Scientist: The target is an LLM class flavin-dependent oxidoreductase from Corynebacterium, possibly just one domain: MHTPLSLIDFCTRYPGESVGKAIERSVTFAQEAEALGFSRIWYSEHHNMTRIISSAPAVLIAHVGAKTEKIRLGAGGVMLPNHAPYVIAEQFGMLAEMYPDRIDLGAVS

The starting nanobody, numbered sequentially, is: QVQLQESGGGLVQPGGSLRLSCAASGSVSSILGTGWYRQPPGKQREWVATILMLGGTFYADSVKGRFAISRDNAKNTVYLQMNDLKPEDTAVYYCNAQGLRGDSWGQGTQVTVSS

Computed backbone of the complex, before any changes:
């Protein structure tokens, strides 16, 4: 019996963590999850999030994808209501070409 | 389910040192990362440091070079070594464990830096 493992990275930020530091930590988290055999990370908004993930989910995923090999990366639905749907579709279409078979987009509200 | 217990807080003079401990019990194998946070008097909780499951460490700019986070896997304990303490480091310090089934928080330990 084979069960893929997924993680959620809430990208929770409190005062004292810069944008760059939070992105760096997300990259390391994804690399460690991949080394431990997790199959996917969902990026989701949580309490005290700044606008980075809510305003630029494709930028974060592009950066993490460039620093990982196989793990799937996806944006959860709670991140997407703040974005024009056409823009999101275009950005994730580009991501899917950059990272074949590695990109997920969830439509959850 | 993971339970966390902080210890090691106290009263210290500026320039002094303290070592905080965060002992984990319960489903400890589900922990993916552990962080230290602090809440200064009258202010919101702020991030201090994080150690990830394979040992990646990260620090807030205000403590980098003075604080060090580490983990003892045999004891299921994460430490925060705090050196060169300043009055602005006065706060209740909390640990947080991010796990497969959600986050767990400790109840906090008071650190007071006063002359």
């Amino acid at each position: 019996m084979h069960t893929p493992l997924s993680l959620i990275d809430f990208c929770t930020r409190y005062p004292g963590e810069s944008v760059g530091k939070a992105i760096e930590r997300s990259v390391t988290f994804a690399q460690e999850a991949e080394a431990l055999g997790f199959s996917r990370i969902w990026y989701s908004e949580h309490h005290n999030m700044t606008r980075i993930i809510s305003s630029a989910p494709a930028v974060l995923i592009a950066h993490v994808g460039a620093k990982t090999e196989k793990i799937r990366l996806g944006a959860g639905g709670v991140m997407l209501p703040n974005h024009a749907p056409y823009v999101i579709a275009e950005q994730f279409g580009m991501l899917a070409e950059m990272y074949p078979d590695r990109i997920d987009l969830g439509a959850v509200s | 389910q993971v339970q966390l217990q902080e210890s090691g807080g106290g009263l210290v003079q500026p320039g002094g040192s303290l070592r905080l401990s965060c002992a984990a019990s319960g489903s400890v194998s589900s922990i993916l990362g552990t962080g230290w946070y602090r809440q200064p008097p009258g202010k919101q909780r702020e991030w201090v440091a994080t150690i990830l499951m394979l040992g990646g460490t990260f620090y807030a700019d205000s403590v980098k070079g003075r604080f060090a986070i580490s983990r003892d896997n045999a004891k299921n304990t994460v430490y925060l070594q705090m050196n060169d303490l300043k009055p602005e480091d006065t706060a209740v310090y909390y640990c947080n464990a991010q796990g497969l089934r959600g986050d767990s928080w400790g109840q906090g330990t008071q650190v007071t830096v006063s002359s």

Colleague: Every structure and binding effect here is computed, not measured.

Scientist: Imagine a mutant with L32D and L52F. How would its predicted affinity compare?

Colleague: Far lower, by prediction, with no reliable pose. In the starting design, L32 in CDR1 rests on target L7 and F29, and L52 in CDR2 on target T28 and F29. Aspartate brings charge to a greasy patch and phenylalanine adds bulk, so either could be responsible.

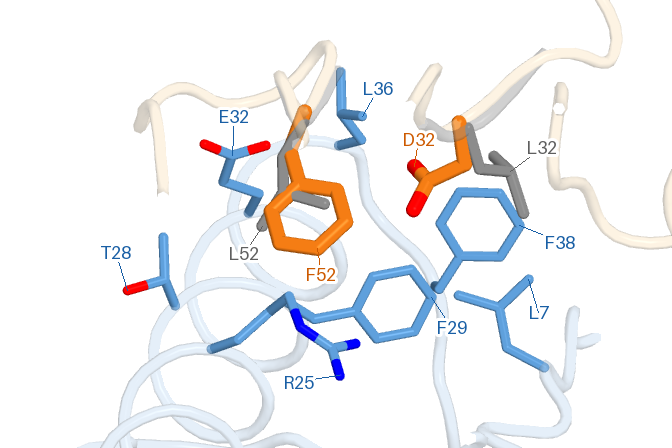
L32D and L52F overlaid on the earlier pose near target L7, T28 and F29, with old side chains gray, new ones orange and target residues blue. Throughout, dashed lines are the polar contacts of just the one model drawn; the text follows the consensus of the predictions, so the two can differ.

Scientist: Is weaker binding predicted with M53L and D103E?

Colleague: Yes, it is predicted to be much weaker, and no convincing pose emerges. M53 lies against target F29, E32, A33 and L36, with a backbone hydrogen bond to E32, while D103 in CDR3 makes no lasting contact. Branched leucine may fit less well than flexible methionine, though neither change is tested alone.

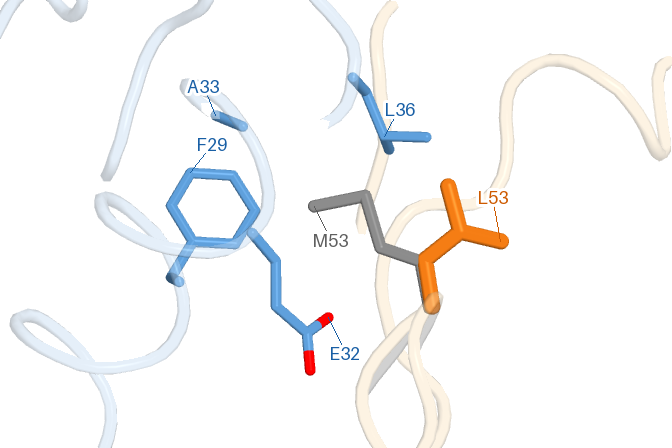
M53L beside target F29, E32, A33 and L36.

Scientist: Is L52V with L100N a stronger or weaker candidate?

Colleague: Far weaker, the prediction suggests, and its placement is uncertain. Valine shortens the side chain touching target T28 and F29, and asparagine replaces a CDR3 leucine resting on target F38. Both could cost hydrophobic contact.

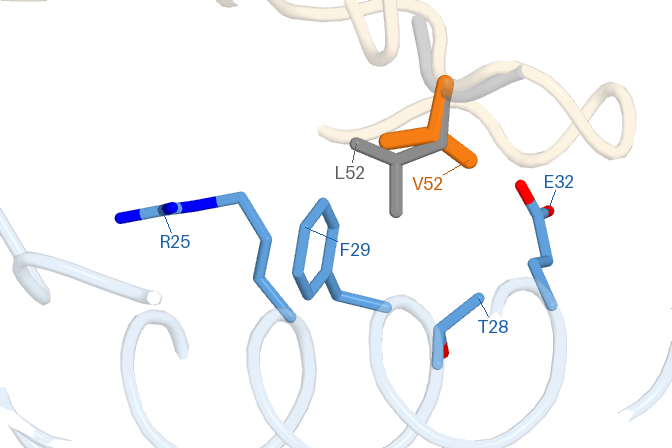
L52V overlaid on the earlier pose near target T28 and F29.

Scientist: Are L32F and M53N expected to enhance or reduce affinity?

Colleague: They are expected to reduce it sharply, leaving no dependable pose. Phenylalanine enlarges the side chain at target L7 and F29, while short, polar asparagine may fail to cover target F29, A33 and L36 as methionine does.

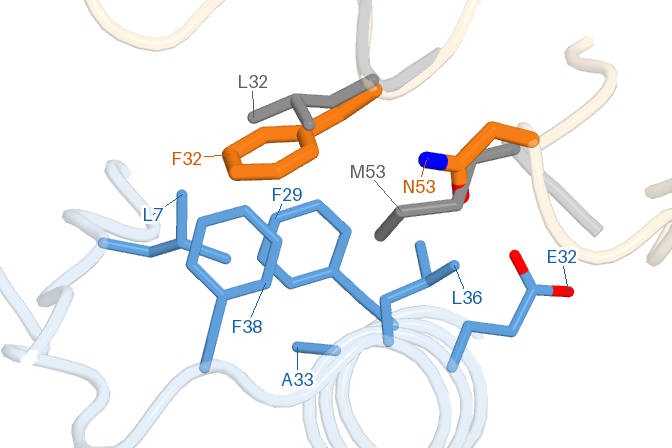
L32F and M53N overlaid on the earlier pose near target L7, F29 and L36.

Scientist: Suppose only G55E and Y59F differ from the incumbent. What happens to the modelled affinity?

Colleague: It is predicted to fall steeply, with no settled pose. G55 only grazes target E32, and Y59 target K21, so lost contacts explain little. Glutamate might repel E32, or the loop may need glycine's flexibility.

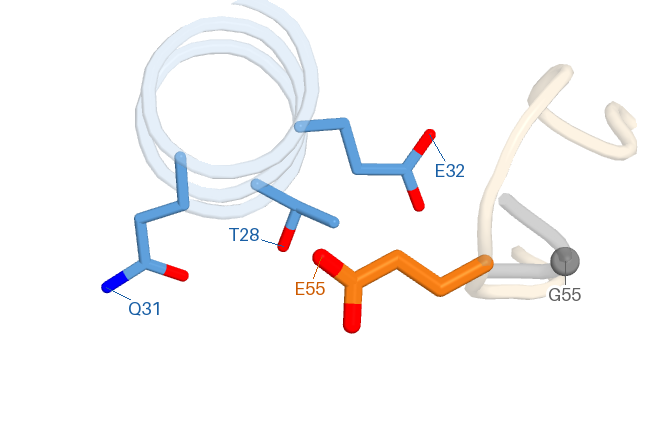
G55E overlaid on the earlier pose near target T28, Q31 and E32.

Scientist: Is L52N with M53K expected to bind less well?

Colleague: No, comparable binding is predicted, but in a different pose. Both positions leave the target helix around F29. N52 touches target Y14 and P15 and hydrogen-bonds to the P15 backbone, while K53 lies against Y14. That says little about tolerance for polar residues at the original site, and the incumbent stays.

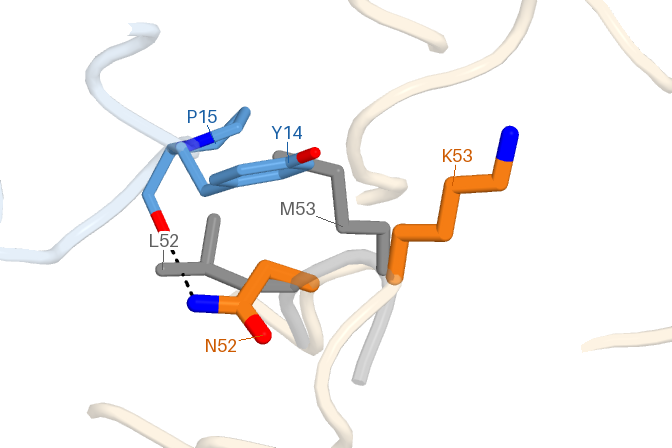
L52N and M53K near target Y14 and P15, with the old binder overlaid on the new pose.

Scientist: Do F58W and Y59R make a stronger or weaker candidate?

Colleague: A much weaker one, the prediction suggests, with no clear pose. F58 in CDR2 lies along target E24, R25 and T28, where tryptophan may be too large. Arginine also puts positive charge near target K21.

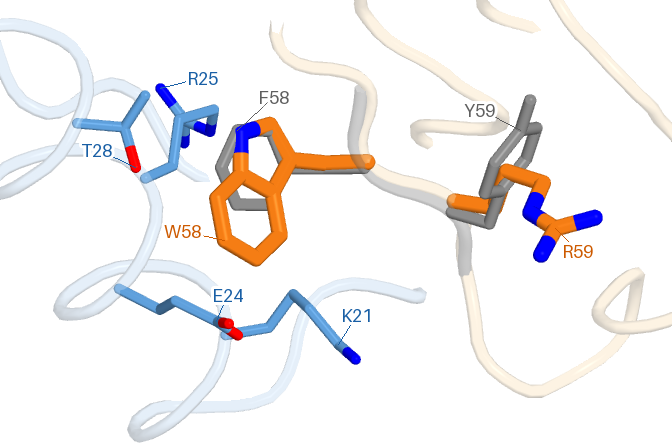
F58W and Y59R overlaid on the earlier pose near target K21, E24, R25 and T28.

Scientist: What effect on affinity is expected from G56S and Q98E?

Colleague: An enhancement is expected, and this becomes the incumbent. S56 in CDR2 keeps glycine's backbone hydrogen bond to target E32 and adds another, as a small hydroxyl can beside a carboxylate. Position 98 in CDR3 goes from brushing target I8 and F29 to brushing Y14. The added bond is a plausible cause, but the changes come together.

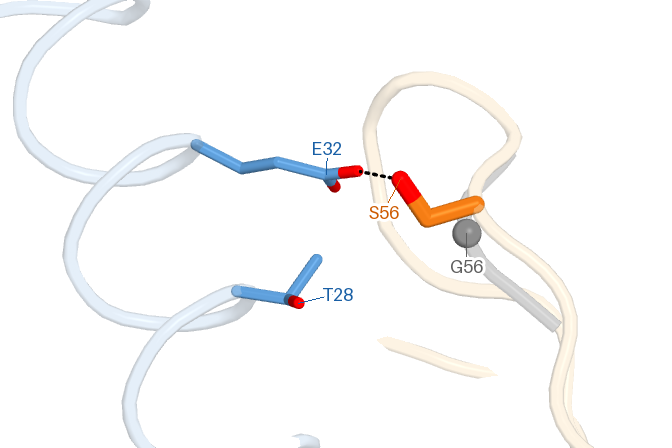
G56S beside target T28 and E32.

Scientist: Picture that incumbent with L100Q and R101F. How does the computed affinity compare?

Colleague: It is predicted to be higher, so both changes carry forward. L100 is by now only skimming target L7 and F38. Q100 settles against L7 and hydrogen-bonds to the backbone of target I8, suggesting that a long side chain with an amide tip suits this strand. F101 makes no lasting contact, like the arginine before it, though it could contribute indirectly.

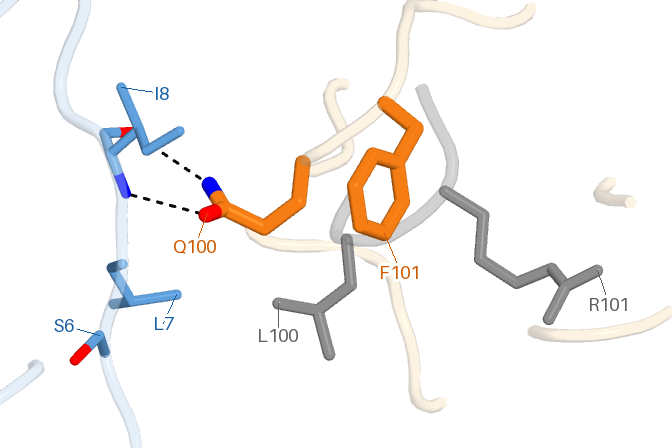
L100Q and R101F near target S6, L7 and I8, with the old binder overlaid on the new pose.

Scientist: Is a loss of binding expected from L52A and S56Y?

Colleague: Yes, a large predicted loss, without a credible pose. Alanine removes most of the side chain touching target T28, F29 and E32. Tyrosine is probably too long to reproduce serine's hydrogen bond to E32.

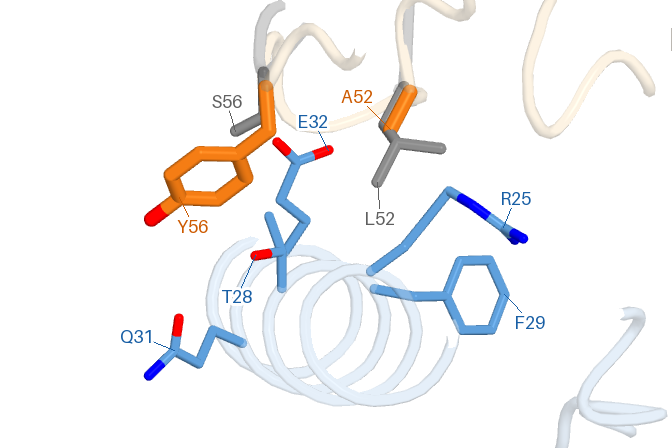
L52A and S56Y overlaid on the earlier pose near target T28, F29 and E32.

Scientist: Is the M53F and F58L mutant a stronger or weaker candidate?

Colleague: Far weaker in the model, which cannot place it reliably. A rigid ring replaces methionine at target F29, A33 and L36, and the flat ring along target E24, R25 and T28 is lost. Both positions stay hydrophobic, so shape probably matters for at least one.

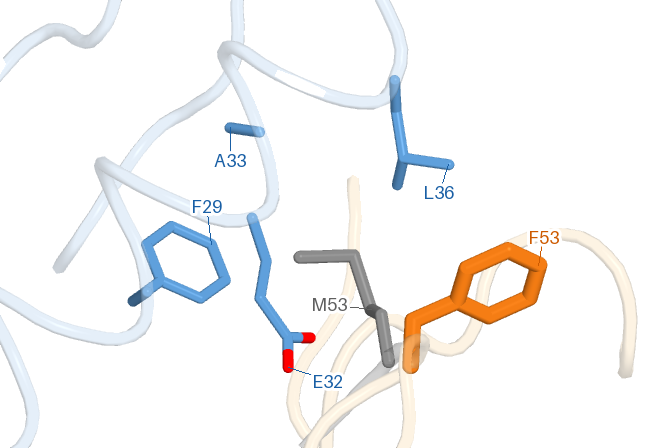
M53F beside target F29, E32, A33 and L36.

Scientist: Are S30G and G33K predicted to enhance affinity or reduce it?

Colleague: They are expected to do neither, so the incumbent stays. Neither CDR1 position has a steady contact beforehand, and G30 gains none. K33 forms a salt bridge with target D9 and touches F29, and binder L52 picks up target R25. But the lysine also sits near R25's positive charge, which may cancel the benefit.

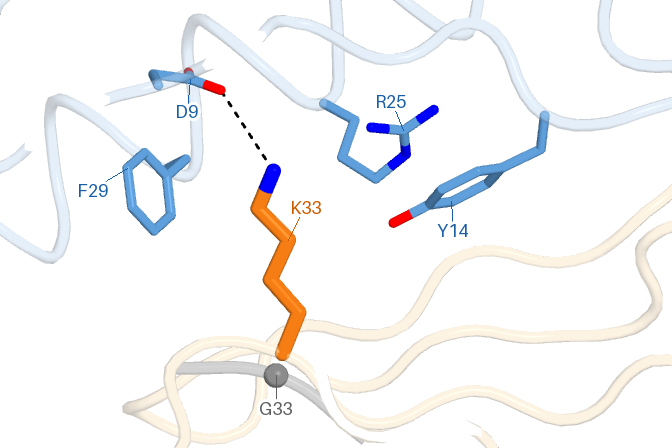
G33K among target D9, Y14, R25 and F29.

Scientist: Imagine L54H with F58E. Where does the predicted affinity land?

Colleague: Far below the incumbent's, by prediction, with no trustworthy pose. L54 in CDR2 rests on target E32 and L36, with a backbone hydrogen bond to E32, and histidine is more polar. Glutamate removes the ring at 58 and could repel target E24.

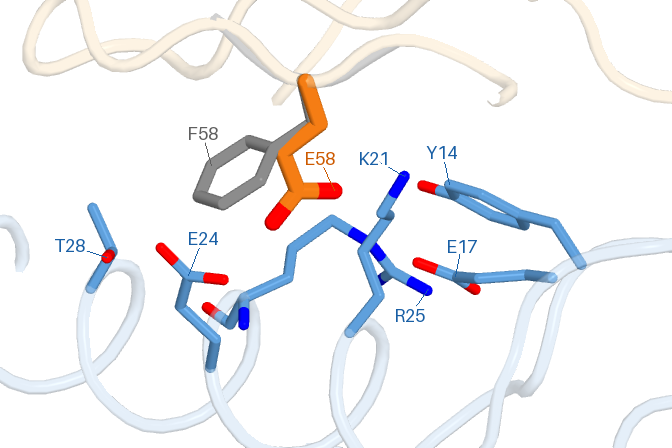
F58E overlaid on the earlier pose near target E24, R25 and T28.

Scientist: Is G33K with D103E predicted to bind less well?

Colleague: Yes, weaker binding is expected. K33 reaches target F29, this time without the salt bridge, and position 103 still has no steady contact. Binder T50 loses its contact with target Y14, E98 its hydrogen bond to Y14, and Q100 its contact with target L7. Those losses may outweigh what lysine adds.

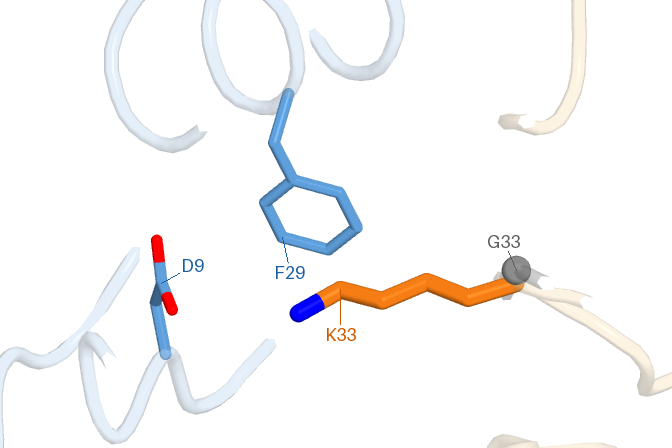
G33K near target D9 and F29.

Scientist: Do T50W and L52M give a stronger or weaker candidate?

Colleague: A far weaker one, as modelled. T50 in CDR2 sits against target Y14, which tryptophan hardly reaches. M52 keeps leucine's contacts and adds target R25, and binder Y37 gains Y14. However, binder W47 loses target E17, and the hydrogen bonds from E98 to target Y14 and Q100 to target I8 disappear. The added bulk may unseat its neighbors.

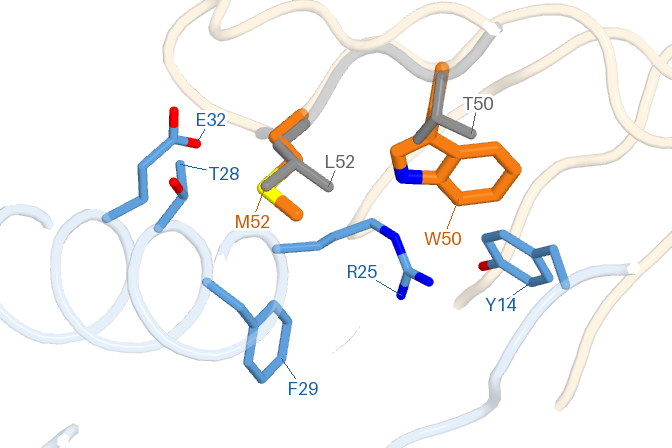
T50W and L52M near target Y14, R25, T28 and F29.

Scientist: Are L32F and L54K expected to raise or lower affinity?

Colleague: They are expected to lower it. F32 still meets target L7 and F29, and K54 keeps leucine's contacts while adding target A35, with no salt bridge to E32. Yet binder T50 loses target Y14, and Q100 its bond to target I8, suggesting a subtle shift in fit.

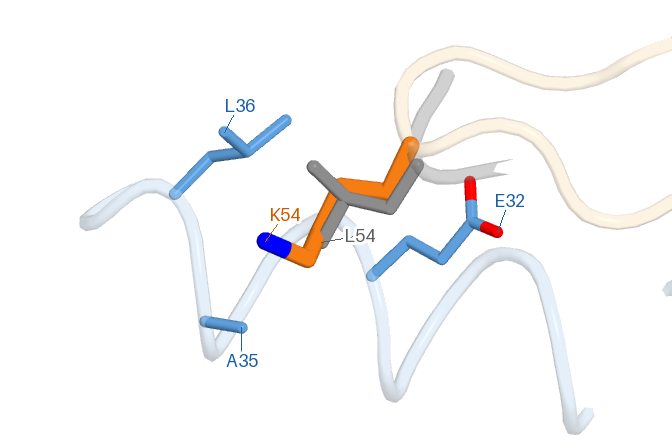
L54K beside target E32, A35 and L36.

Scientist: Take the incumbent with L32E and L52V. How does the modelled affinity compare?

Colleague: It is predicted to be far lower, and the pose is unresolved. Glutamate puts charge against hydrophobic target L7 and F29, while valine has less reach toward target T28, F29 and E32. This echoes the earlier L32D and L52V mutants, without separating the causes.

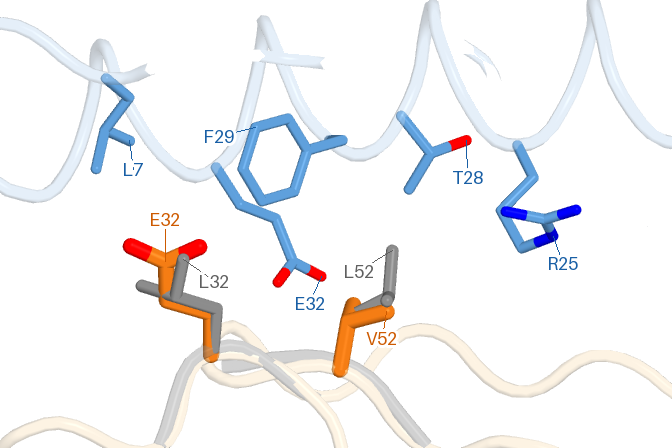
L32E and L52V overlaid on the earlier pose near target L7, T28 and F29.

Scientist: Is weaker binding expected from L32F with Y59I?

Colleague: Yes, it is predicted to be weaker. F32 retains target L7 and F29, and I59 keeps tyrosine's backbone hydrogen bond to target K21. But T50 again loses target Y14, and Q100 loses both target L7 and I8. Similar losses with L32F and L54K cast suspicion on the shared phenylalanine, without proving it responsible.

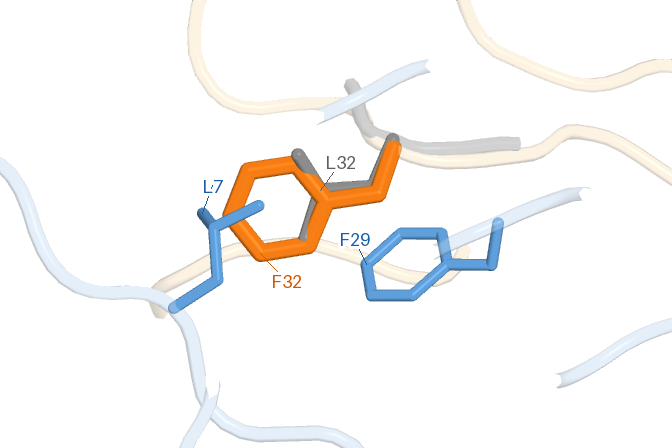
L32F beside target L7 and F29.

Scientist: Which design is best overall?

Colleague: The one carrying G56S, Q98E, L100Q and R101F. Its predicted binding is far better than the start's, with moderate confidence in the interface: QVQLQESGGGLVQPGGSLRLSCAASGSVSSILGTGWYRQPPGKQREWVATILMLGSTFYADSVKGRFAISRDNAKNTVYLQMNDLKPEDTAVYYCNAEGQFGDSWGQGTQVTVSS

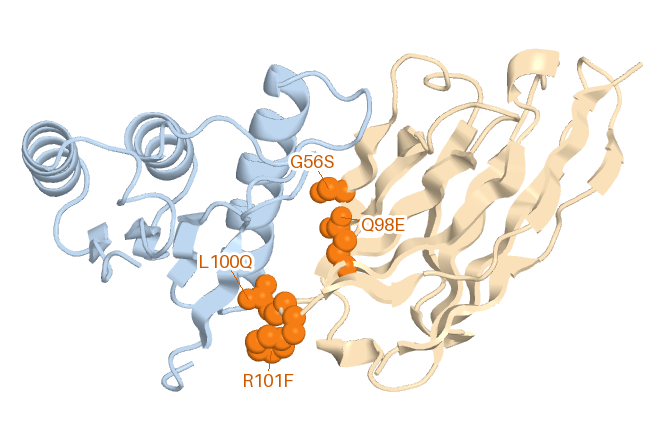
The final complex, with the target pale blue, the binder pale orange and side chains differing from the start as orange spheres.

Scientist: What does this target want from a binder?

Colleague: The predictions favor close-fitting hydrophobic side chains around target F29 and its helix: leucines at binder 32, 52 and 54, methionine at 53 and phenylalanine at 58. Around these, they favor well-placed polar groups, with S56 bonding to target E32, E98 to target Y14, and Q100 to the target I8 backbone. Binder W47 and small T50 also meet target Y14, while D61 and the Y59 backbone hold target K21.

In this pose, the predictions argue against acidic residues at binder 32 or 58, shortening 52, and extra bulk at 32, 50 or 56, though all that evidence comes from paired changes. New contacts seem to offer little when they cost the existing ones at target L7, I8 and Y14.